# Nanobody variants against a Sander lucioperca cystatin domain-containing protein

The surface this nanobody covered on its target, a cystatin domain-containing protein from Sander lucioperca, centred on an arginine-bearing strand and a largely hydrophobic C-terminal loop, with the N-terminus nearby.

Target sequence: MYYVPATEEIQEICDQVKPQVEKKTGKYYVEFIANEYRRQYGADGINYLIKVHVAETDYIHVEVLQDLKEKVSLINVKEHQTKQSLIVPF

Starting nanobody (VHH): EVQLVESGGGLVQPGGSLTLSCAASGFTFIPPYMAWYRQAPGKKRELVAGISDGGLTQYMDSVKGRFTISRDNAKNSVYLQMNSLRAEDTAVYYCAAIVYYGPDSKAYWGQGTLVTVSS

This is the structural model for those sequences.
């Protein structure tokens, strides 16, 4: 099990995509705290896979692209995750 | 050079079984995560099952109770036992190995093996 704790930079990325996540899931998140992450480099920029704590025992996984101009956009969301769920490619 | 080679795909009737195998070569260490993904025509690739080097497993909902993932770390191989197959399971199945370098990760993919479930 490979744990990489989220940083302030990762939280900033999460905050930027939070409105897009809320639109996609139809939920309003009072708590939206990045817990851990991975990243993958590609031709289009950096893909971040982030585990986000959204409620007491509820986590979501968020895939974000930071493009070559450093613009951040939501790629995908996987709901109903746990603290122990592995963050892996969608 | 890293290579993943899938085998075991084929034509099978609904309710039948298949075992998929994937041999990973070119790694100097045990990959921390190995998985099976599948892609049906016109659909996005989806994670079917994954397994960590310590044996922690995860499955997509539609295959739970029917599919079992396992791995042999000594051979760097991963297996997918598929039981009670349905037409909806028809897809190209891809083996993947995920490697971590601190926060960075890289996925290695096989070429795929076709599973057709048909009467």
């Amino acid at each position: 099990m490979y744990y990489v704790p989220a940083t302030e930079e990762i939280q900033e990325i999460c905050d930027q995509v939070k409105p897009q996540v809320e639109k996609k899931t139809g939920k309003y998140y009072v708590e939206f705290i990045a817990n851990e992450y991975r990243r993958q480099y590609g031709a289009d920029g950096i893909n971040y896979l982030i585990k986000v704590h959204v409620a007491e025992t509820d986590y979501i996984h968020v895939e974000v692209l930071q493009d070559l101009k450093e613009k951040v956009s939501l790629i995908n969301v996987k709901e109903h995750q746990t603290k122990q769920s592995l963050i892996v490619p969608f | 050079e890293v290579q993943l080679v899938e085998s075991g795909g084929g034509l099978v009737q609904p309710g039948g079984s298949l075992t998929l195998s994937c041999a990973a070569s070119g790694f100097t260490f045990i990959p921390p995560y190995m998985a099976w993904y599948r892609q049906a025509p016109g659909k996005k690739r989806e994670l079917v099952a994954g397994i960590s080097d310590g044996g922690l497993t995860q499955y997509m909902d539609s295959v739970k109770g029917r599919f079992t993932i396992s791995r042999d770390n000594a051979k760097n191989s991963v297996y997918l036992q598929m039981n009670s197959l349905r037409a909806e399971d028809t897809a190209v199945y891809y083996c993947a190995a995920i490697v971590y370098y601190g926060p960075d990760s890289k996925a290695y993919w096989g070429q795929g093996t076709l599973v057709t479930v048909s009467s």

Numbering runs sequentially along each chain, without an antibody scheme, and residues belong to the binder unless marked as the target's. However plausible, all structures and binding outcomes here were computed, not measured.

At the start, CDR3 lay along the strand, where P103 and S105 made backbone hydrogen bonds with target R39 and D104 formed a salt bridge to it. Framework Y37 rested on target P89 and hydrogen-bonded to its backbone. Each mutant was built from, and compared with, the incumbent, meaning the best design up to that point.

## Y33V and Y100E

Y33 in CDR1 lay against target L86 and V88, and Y100 in CDR3 against target R38. Taken together, the changes appeared to disfavor predicted binding strongly, and both were dropped. The mutant could not be placed reliably on the target. Lost aromatic packing may have outweighed any attraction between glutamate and arginine, but this pair could not show which change was responsible.

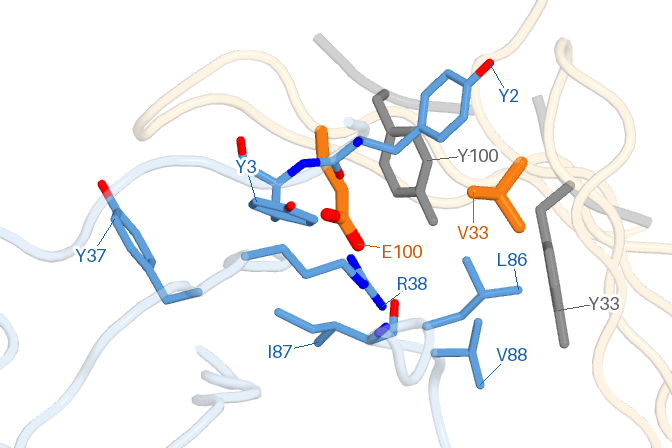
Y33V and Y100E near target R38, L86 and V88, with old side chains gray, new ones orange and target residues blue. Only one of the repeated predictions is pictured each time, with dashes for its possible hydrogen bonds; a bond that most other predictions lack is treated as absent in the text.

## L56W and Q58I

In CDR2, L56 contacted target L86, while Q58 only grazed target K78, L86 and V88. With both changes included, the binder was expected to underperform the incumbent, so the starting design stayed. No trustworthy binding arrangement emerged. The bulky tryptophan or the loss of the glutamine amide could have been the cause, but neither was tested alone.

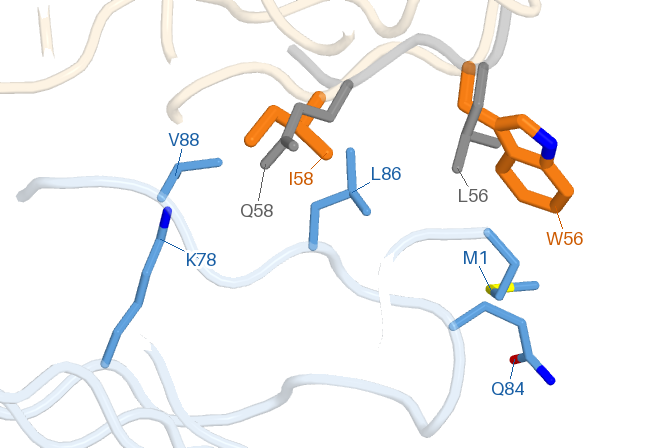
L56W and Q58I with target K78, Q84, L86 and V88.

## S105L

S105 in CDR3 had held target R39 through a hydrogen bond between their backbones. For predicted binding, S105L was highly beneficial, and this mutant became the incumbent.

Leucine kept that bond and added side-chain packing against target R38, Q40, V88 and P89. Nearby, Y100 gained a hydrogen bond to the backbone of target I87, and the G102 backbone gained one to target R38, although L56 left target L86. Leucine probably filled a space between the strand and the C-terminal loop that serine was too small and polar to occupy.

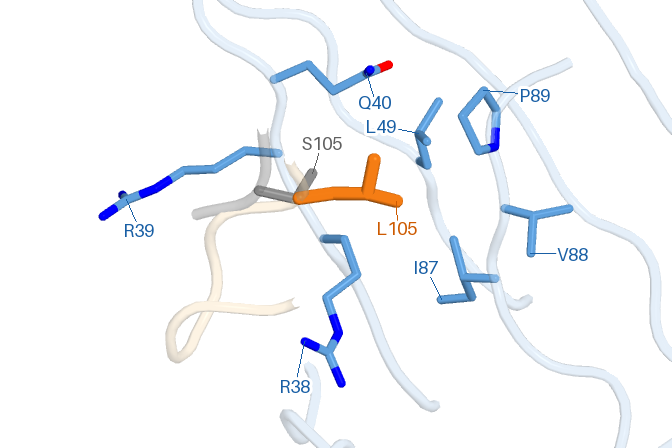
S105L among target R38, R39, Q40, V88 and P89.

## Y101D

Y101 in CDR3 had no lasting contact with the target. The modelled interface after Y101D was plausibly as stable as before, and the incumbent stood. Aspartate made no steady contact either, which likely explains why so different a side chain was tolerated. D104 stopped touching target Y41 at no evident cost.

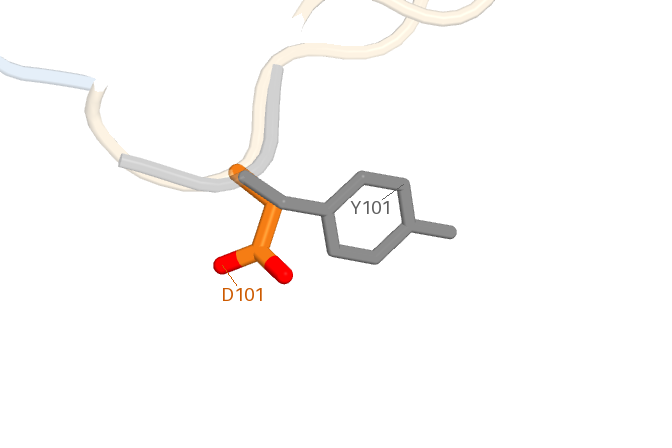
Y101D, with no target residue close enough to be drawn.

## Y100N

In the incumbent, Y100 touched target Y2, R38 and L86 and hydrogen-bonded to the backbone of target I87. The Y100N mutant lost predicted affinity and was set aside. Asparagine retained only the contact with target R38, and the G102 backbone bond to that arginine disappeared. A short amide apparently could not span the parts of the target that the tyrosine had reached.

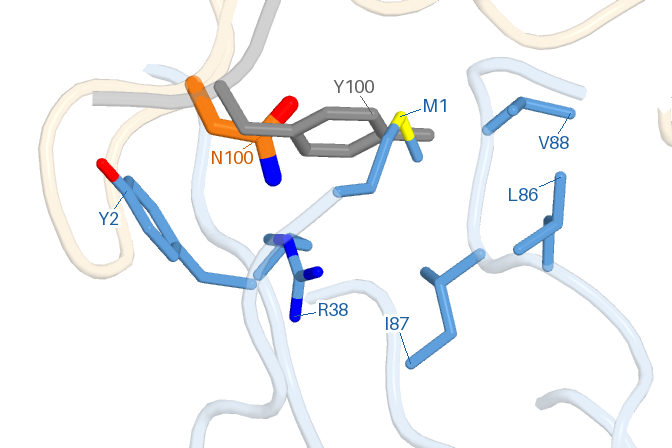
Y100N with target Y2, R38, L86 and I87.

## P32D

P32 in CDR1 sat against target Y2. Taken on its own, P32D appeared neutral for computed binding and was not adopted. Aspartate touched target M1 as well as Y2, while D104 lost its contact with target Y41. This edge of the site seemed not to require the proline ring.

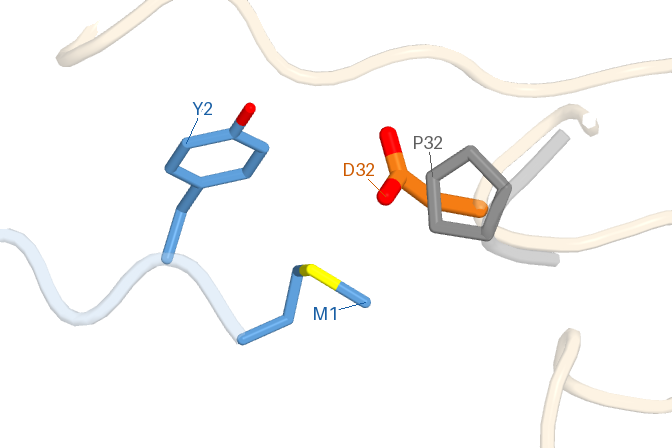
P32D beside target M1 and Y2.

## Y33V

The ring of Y33 covered target L86 and V88. With Y33V included, the binder was predicted to outbind the incumbent, and the change was carried forward alongside S105L.

Valine itself touched only target L86, but CDR2 became more engaged: L56 met target Q84 and L86, and Q58 hydrogen-bonded to the backbone of target L86. The smaller hydrophobic side chain may have let CDR2 settle against the target's loop. This also pointed to Y100E as the likelier problem in the earlier pair, although that mutant had lacked L105.

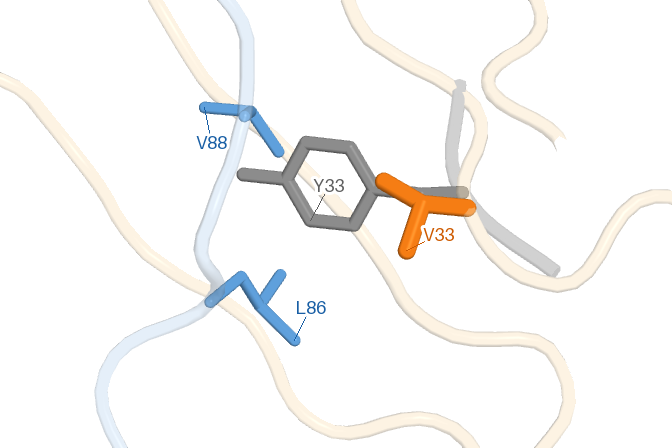
Y33V beside target L86 and V88.

## Q58E

Q58 now leaned on target L86 and bonded to its backbone. For modelled binding, Q58E was inconsequential, and glutamine stayed. Glutamate preserved both interactions and also touched target S85, while V33 reached target V88. Its similar length and shape probably let it stand in for glutamine.

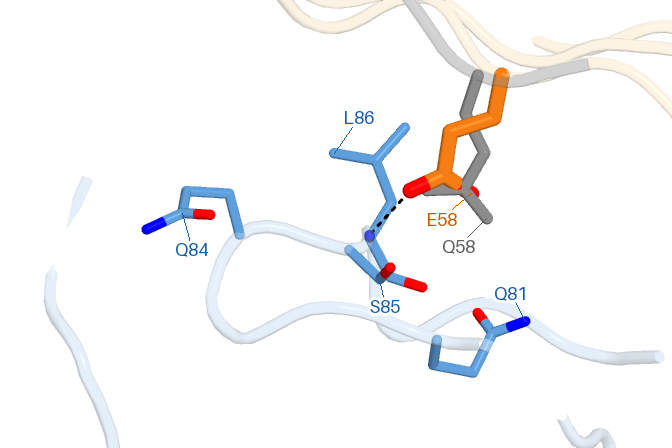
Q58E with target Q84, S85 and L86.

## P32N

The partner of P32 was still target Y2. After P32N, the predicted interface was about as stable as before, and proline was retained. Asparagine only brushed that tyrosine, which also lost a hydrogen bond from D53 and packing from Y100. L56 left target L86, while V33 gained target V88. The result suggested that contacts with target Y2 contributed little.

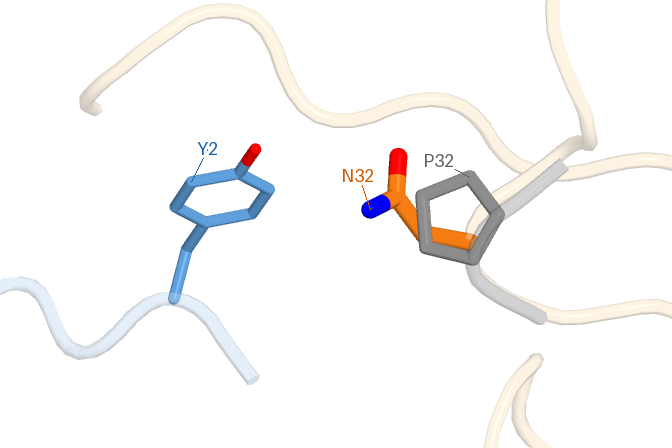
P32N beside target Y2.

## I98V

I98, near the base of CDR3, contacted target V88 and P89. The I98V mutant kept its predicted affinity without displacing the incumbent. Valine, shorter by a carbon, gave up target V88 but still met target P89, probably the more important partner for this position.

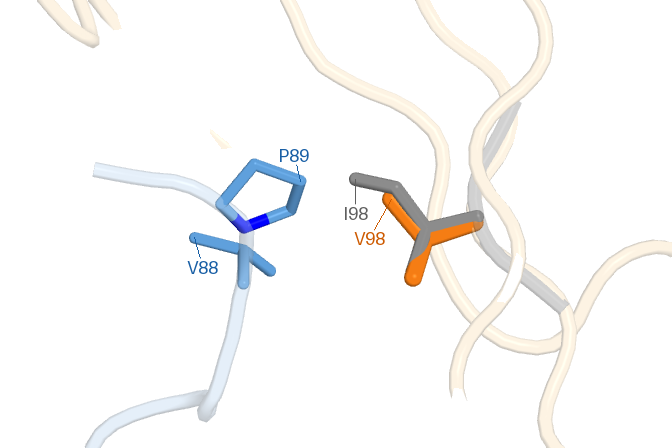
I98V with target V88 and P89.

## Y101D and K106F

Neither Y101 nor K106, both in CDR3, touched the target consistently. Taken as a pair, the changes appeared to favor predicted binding, and both entered the incumbent.

The new residues made no steady target contact either, so contacts did not explain the gain. An effect on CDR3 conformation was possible, as was a benefit from more negative charge near the target's arginines. Y101D alone had been neutral in an earlier incumbent, which hinted at K106F or the combination, but K106F was never isolated.

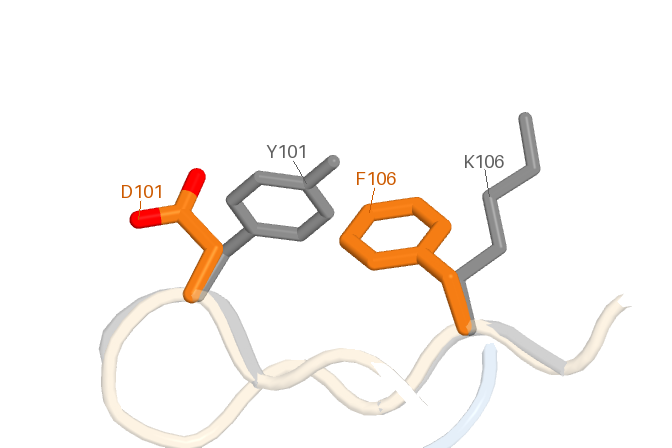
Y101D and K106F, with no target residue near enough to be shown.

## I98V in the D101 and F106 background

In this incumbent, I98 rested only on target P89. With I98V included, the binder was expected to track the incumbent closely, and isoleucine stayed. Valine held the same contact, again suggesting that either branched hydrophobic residue could cover the proline.

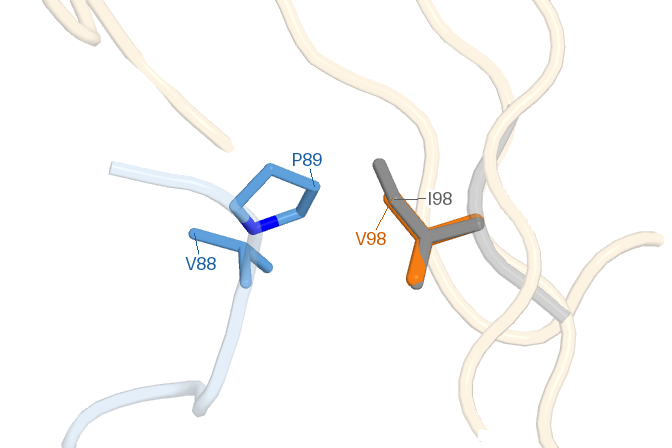
I98V near target V88 and P89.

## A107D

A107 in CDR3 was only just within reach of target Q40 and P89. For computed binding, A107D made little difference and was not kept. Aspartate hydrogen-bonded to target Q40 and pressed against target P89. The cost of stripping water from a carboxylate may have cancelled the value of these contacts.

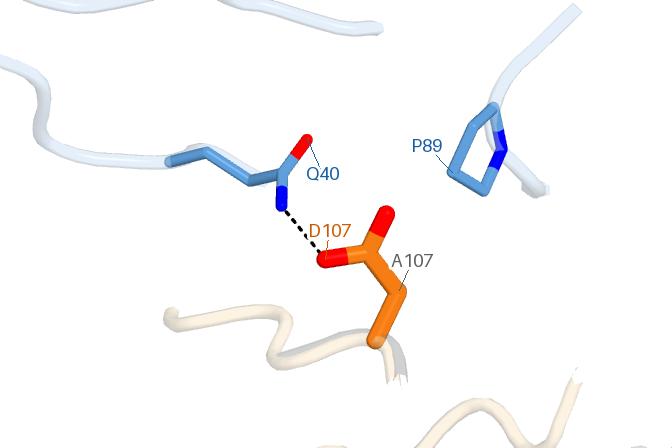
A107D beside target Q40 and P89.

## L56I

L56 lay across target Q84 and L86. The modelled interface after L56I was plausibly just as stable, leaving the incumbent in place. Isoleucine, which branches closer to the backbone, only skimmed those residues, so close packing here was probably worth little.

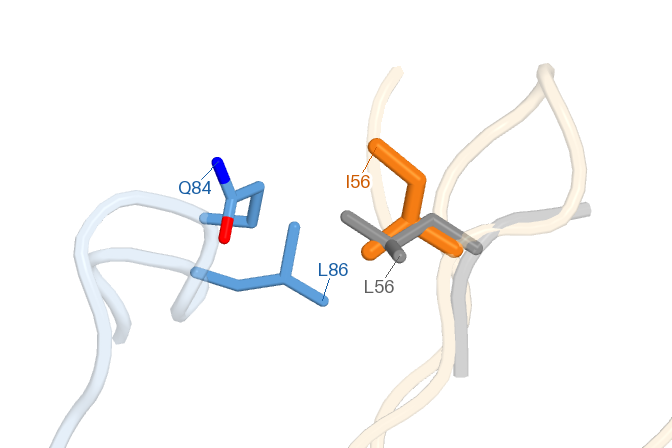
L56I with target Q84 and L86.

## S52T

S52 in CDR2 made only glancing contact with target L86. The S52T mutant held its predicted affinity and was not carried forward. Threonine packed against target L86, Q58 reached target S85 and L105 reached target V88, but L56 lost target Q84 and L86. The added methyl group seemed to trade existing packing for new packing of similar value.

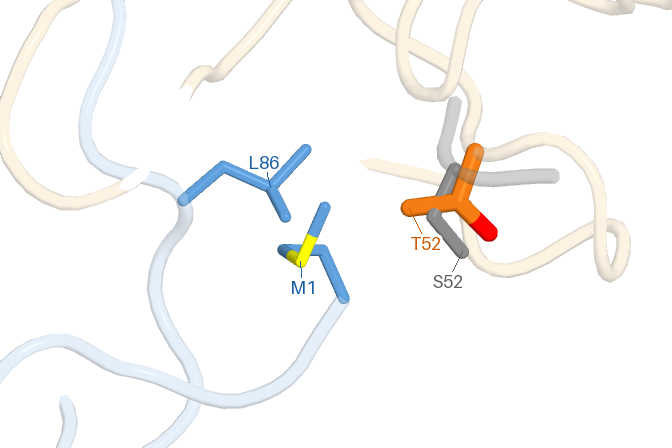
S52T near target M1 and L86.

## G102R

G102 in CDR3 bonded through its backbone to target R38. By itself, G102R appeared to disfavor modelled binding, and glycine was retained.

Arginine reached target V4, but the backbone bond from this position was gone, and L56 lost target Q84. D104 gained a backbone bond to target R38 and contact with target Y41, while L105 met target V88. Glycine may have allowed a loop shape that arginine strained, and positive charge near target R38 could have added to the cost.

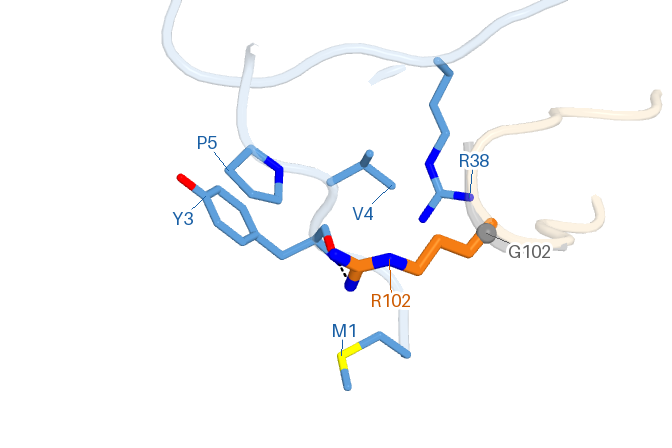
G102R with target M1, V4 and R38.

## S52Y

The small S52 side chain scarcely reached target L86. With S52Y included, the binder was predicted to fall behind the incumbent, which stayed. Tyrosine contacted target L86 and Q58 gained target S85, while L56 lost target Q84 and L86. Threonine had caused much the same exchange without penalty, so these contacts did not explain the decline. The larger ring may have crowded the site.

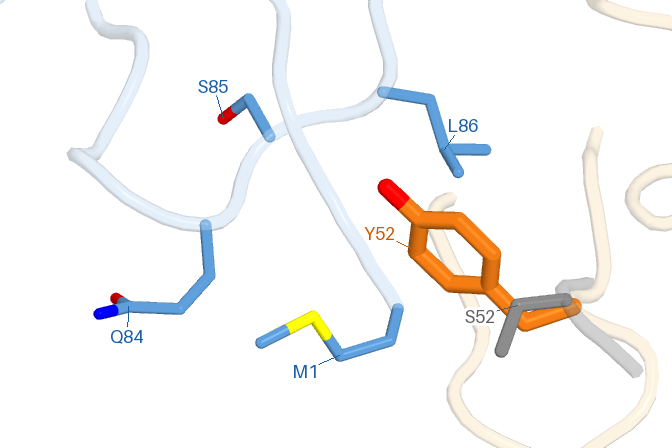
S52Y near target Q84, S85 and L86.

## L105Y and A107H

L105 nestled against target R38, Q40 and P89 and paired with the backbone of target R39, while A107 grazed target Q40 and P89. For predicted binding, the combination was harmful, and neither change was kept.

Y105 preserved the leucine's contacts, adding packing against target R39 and L49 and a backbone hydrogen bond to target Q40. H107 met target P89, framework Y37 and L47 met target F90, and S52 met target L86. However, V33 lost target L86, L56 lost target Q84, and Y100 lost its bond to target I87. The larger residues may have shifted the binder into a poorer fit despite the new contacts, though neither could be blamed individually.

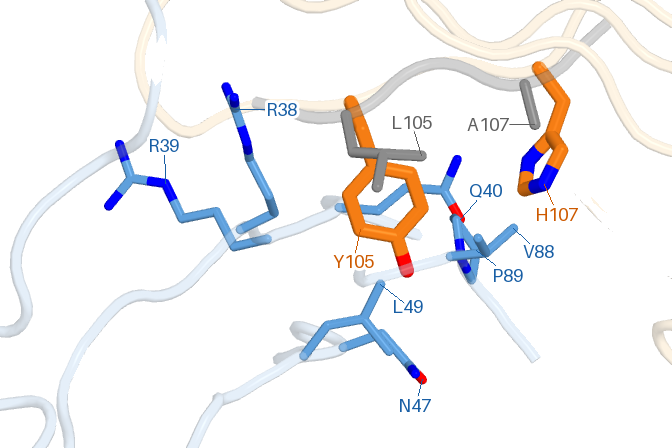
L105Y and A107H among target R38, R39, Q40, L49 and P89.

## L56Y

L56 still contacted target Q84 and L86. After L56Y, the computed interface was plausibly as stable as before, and leucine remained. Tyrosine kept both partners, and Q58 gained target S85. The position apparently had room for this ring but drew no benefit from it.

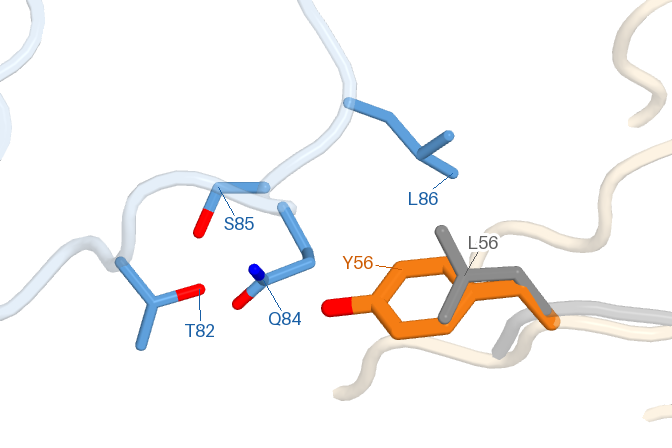
L56Y with target Q84, S85 and L86.

## The design with Y33V, Y101D, S105L and K106F

The best design overall carried these four changes. It ranked far above the start in predicted binding, and its interface was modelled with confidence.

Final sequence: EVQLVESGGGLVQPGGSLTLSCAASGFTFIPPVMAWYRQAPGKKRELVAGISDGGLTQYMDSVKGRFTISRDNAKNSVYLQMNSLRAEDTAVYYCAAIVYDGPDLFAYWGQGTLVTVSS

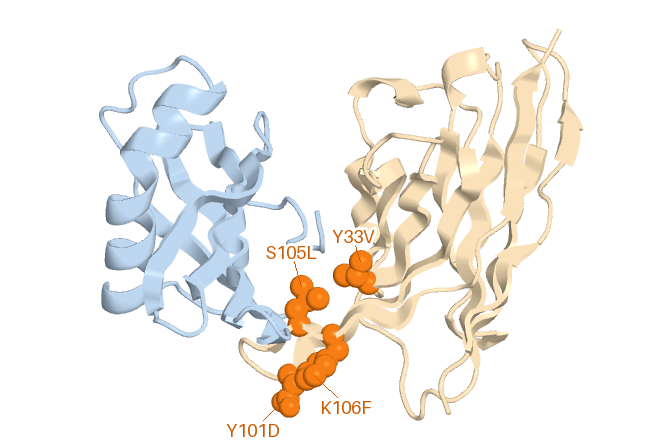
The whole final complex, with the target pale blue, the binder pale orange and side chains that differ from the start as orange spheres.

Along the target's strand, the predictions favored a CDR3 that paired with the backbone of target R39 through positions 103 and 105, with glycine at 102 and the long aromatic side chain of tyrosine at 100. The clearest preference was for leucine at 105, bridging target R38 and Q40 to target P89. The D104 salt bridge and the framework contacts of Y37 and L47 with target P89 and V88, respectively, were also part of the interface, but these positions were never varied.

Around target L86, the predictions favored compact side chains: valine at 33 and serine or threonine at 52. They accepted glutamine or glutamate at 58, leucine, isoleucine or tyrosine at 56, and isoleucine or valine at 98 over target P89. Position 32 was permissive, and D101 with F106 helped as a pair without steady target contact.

The predictions disfavored shortening Y100 to asparagine, placing arginine at 102 and enlarging 52 to tyrosine, as well as the pairs Y33V with Y100E, L56W with Q58I, and L105Y with A107H. Additional contacts alone were a poor guide to predicted binding, which seemed to depend more on side chains that fitted without disturbing their neighbours.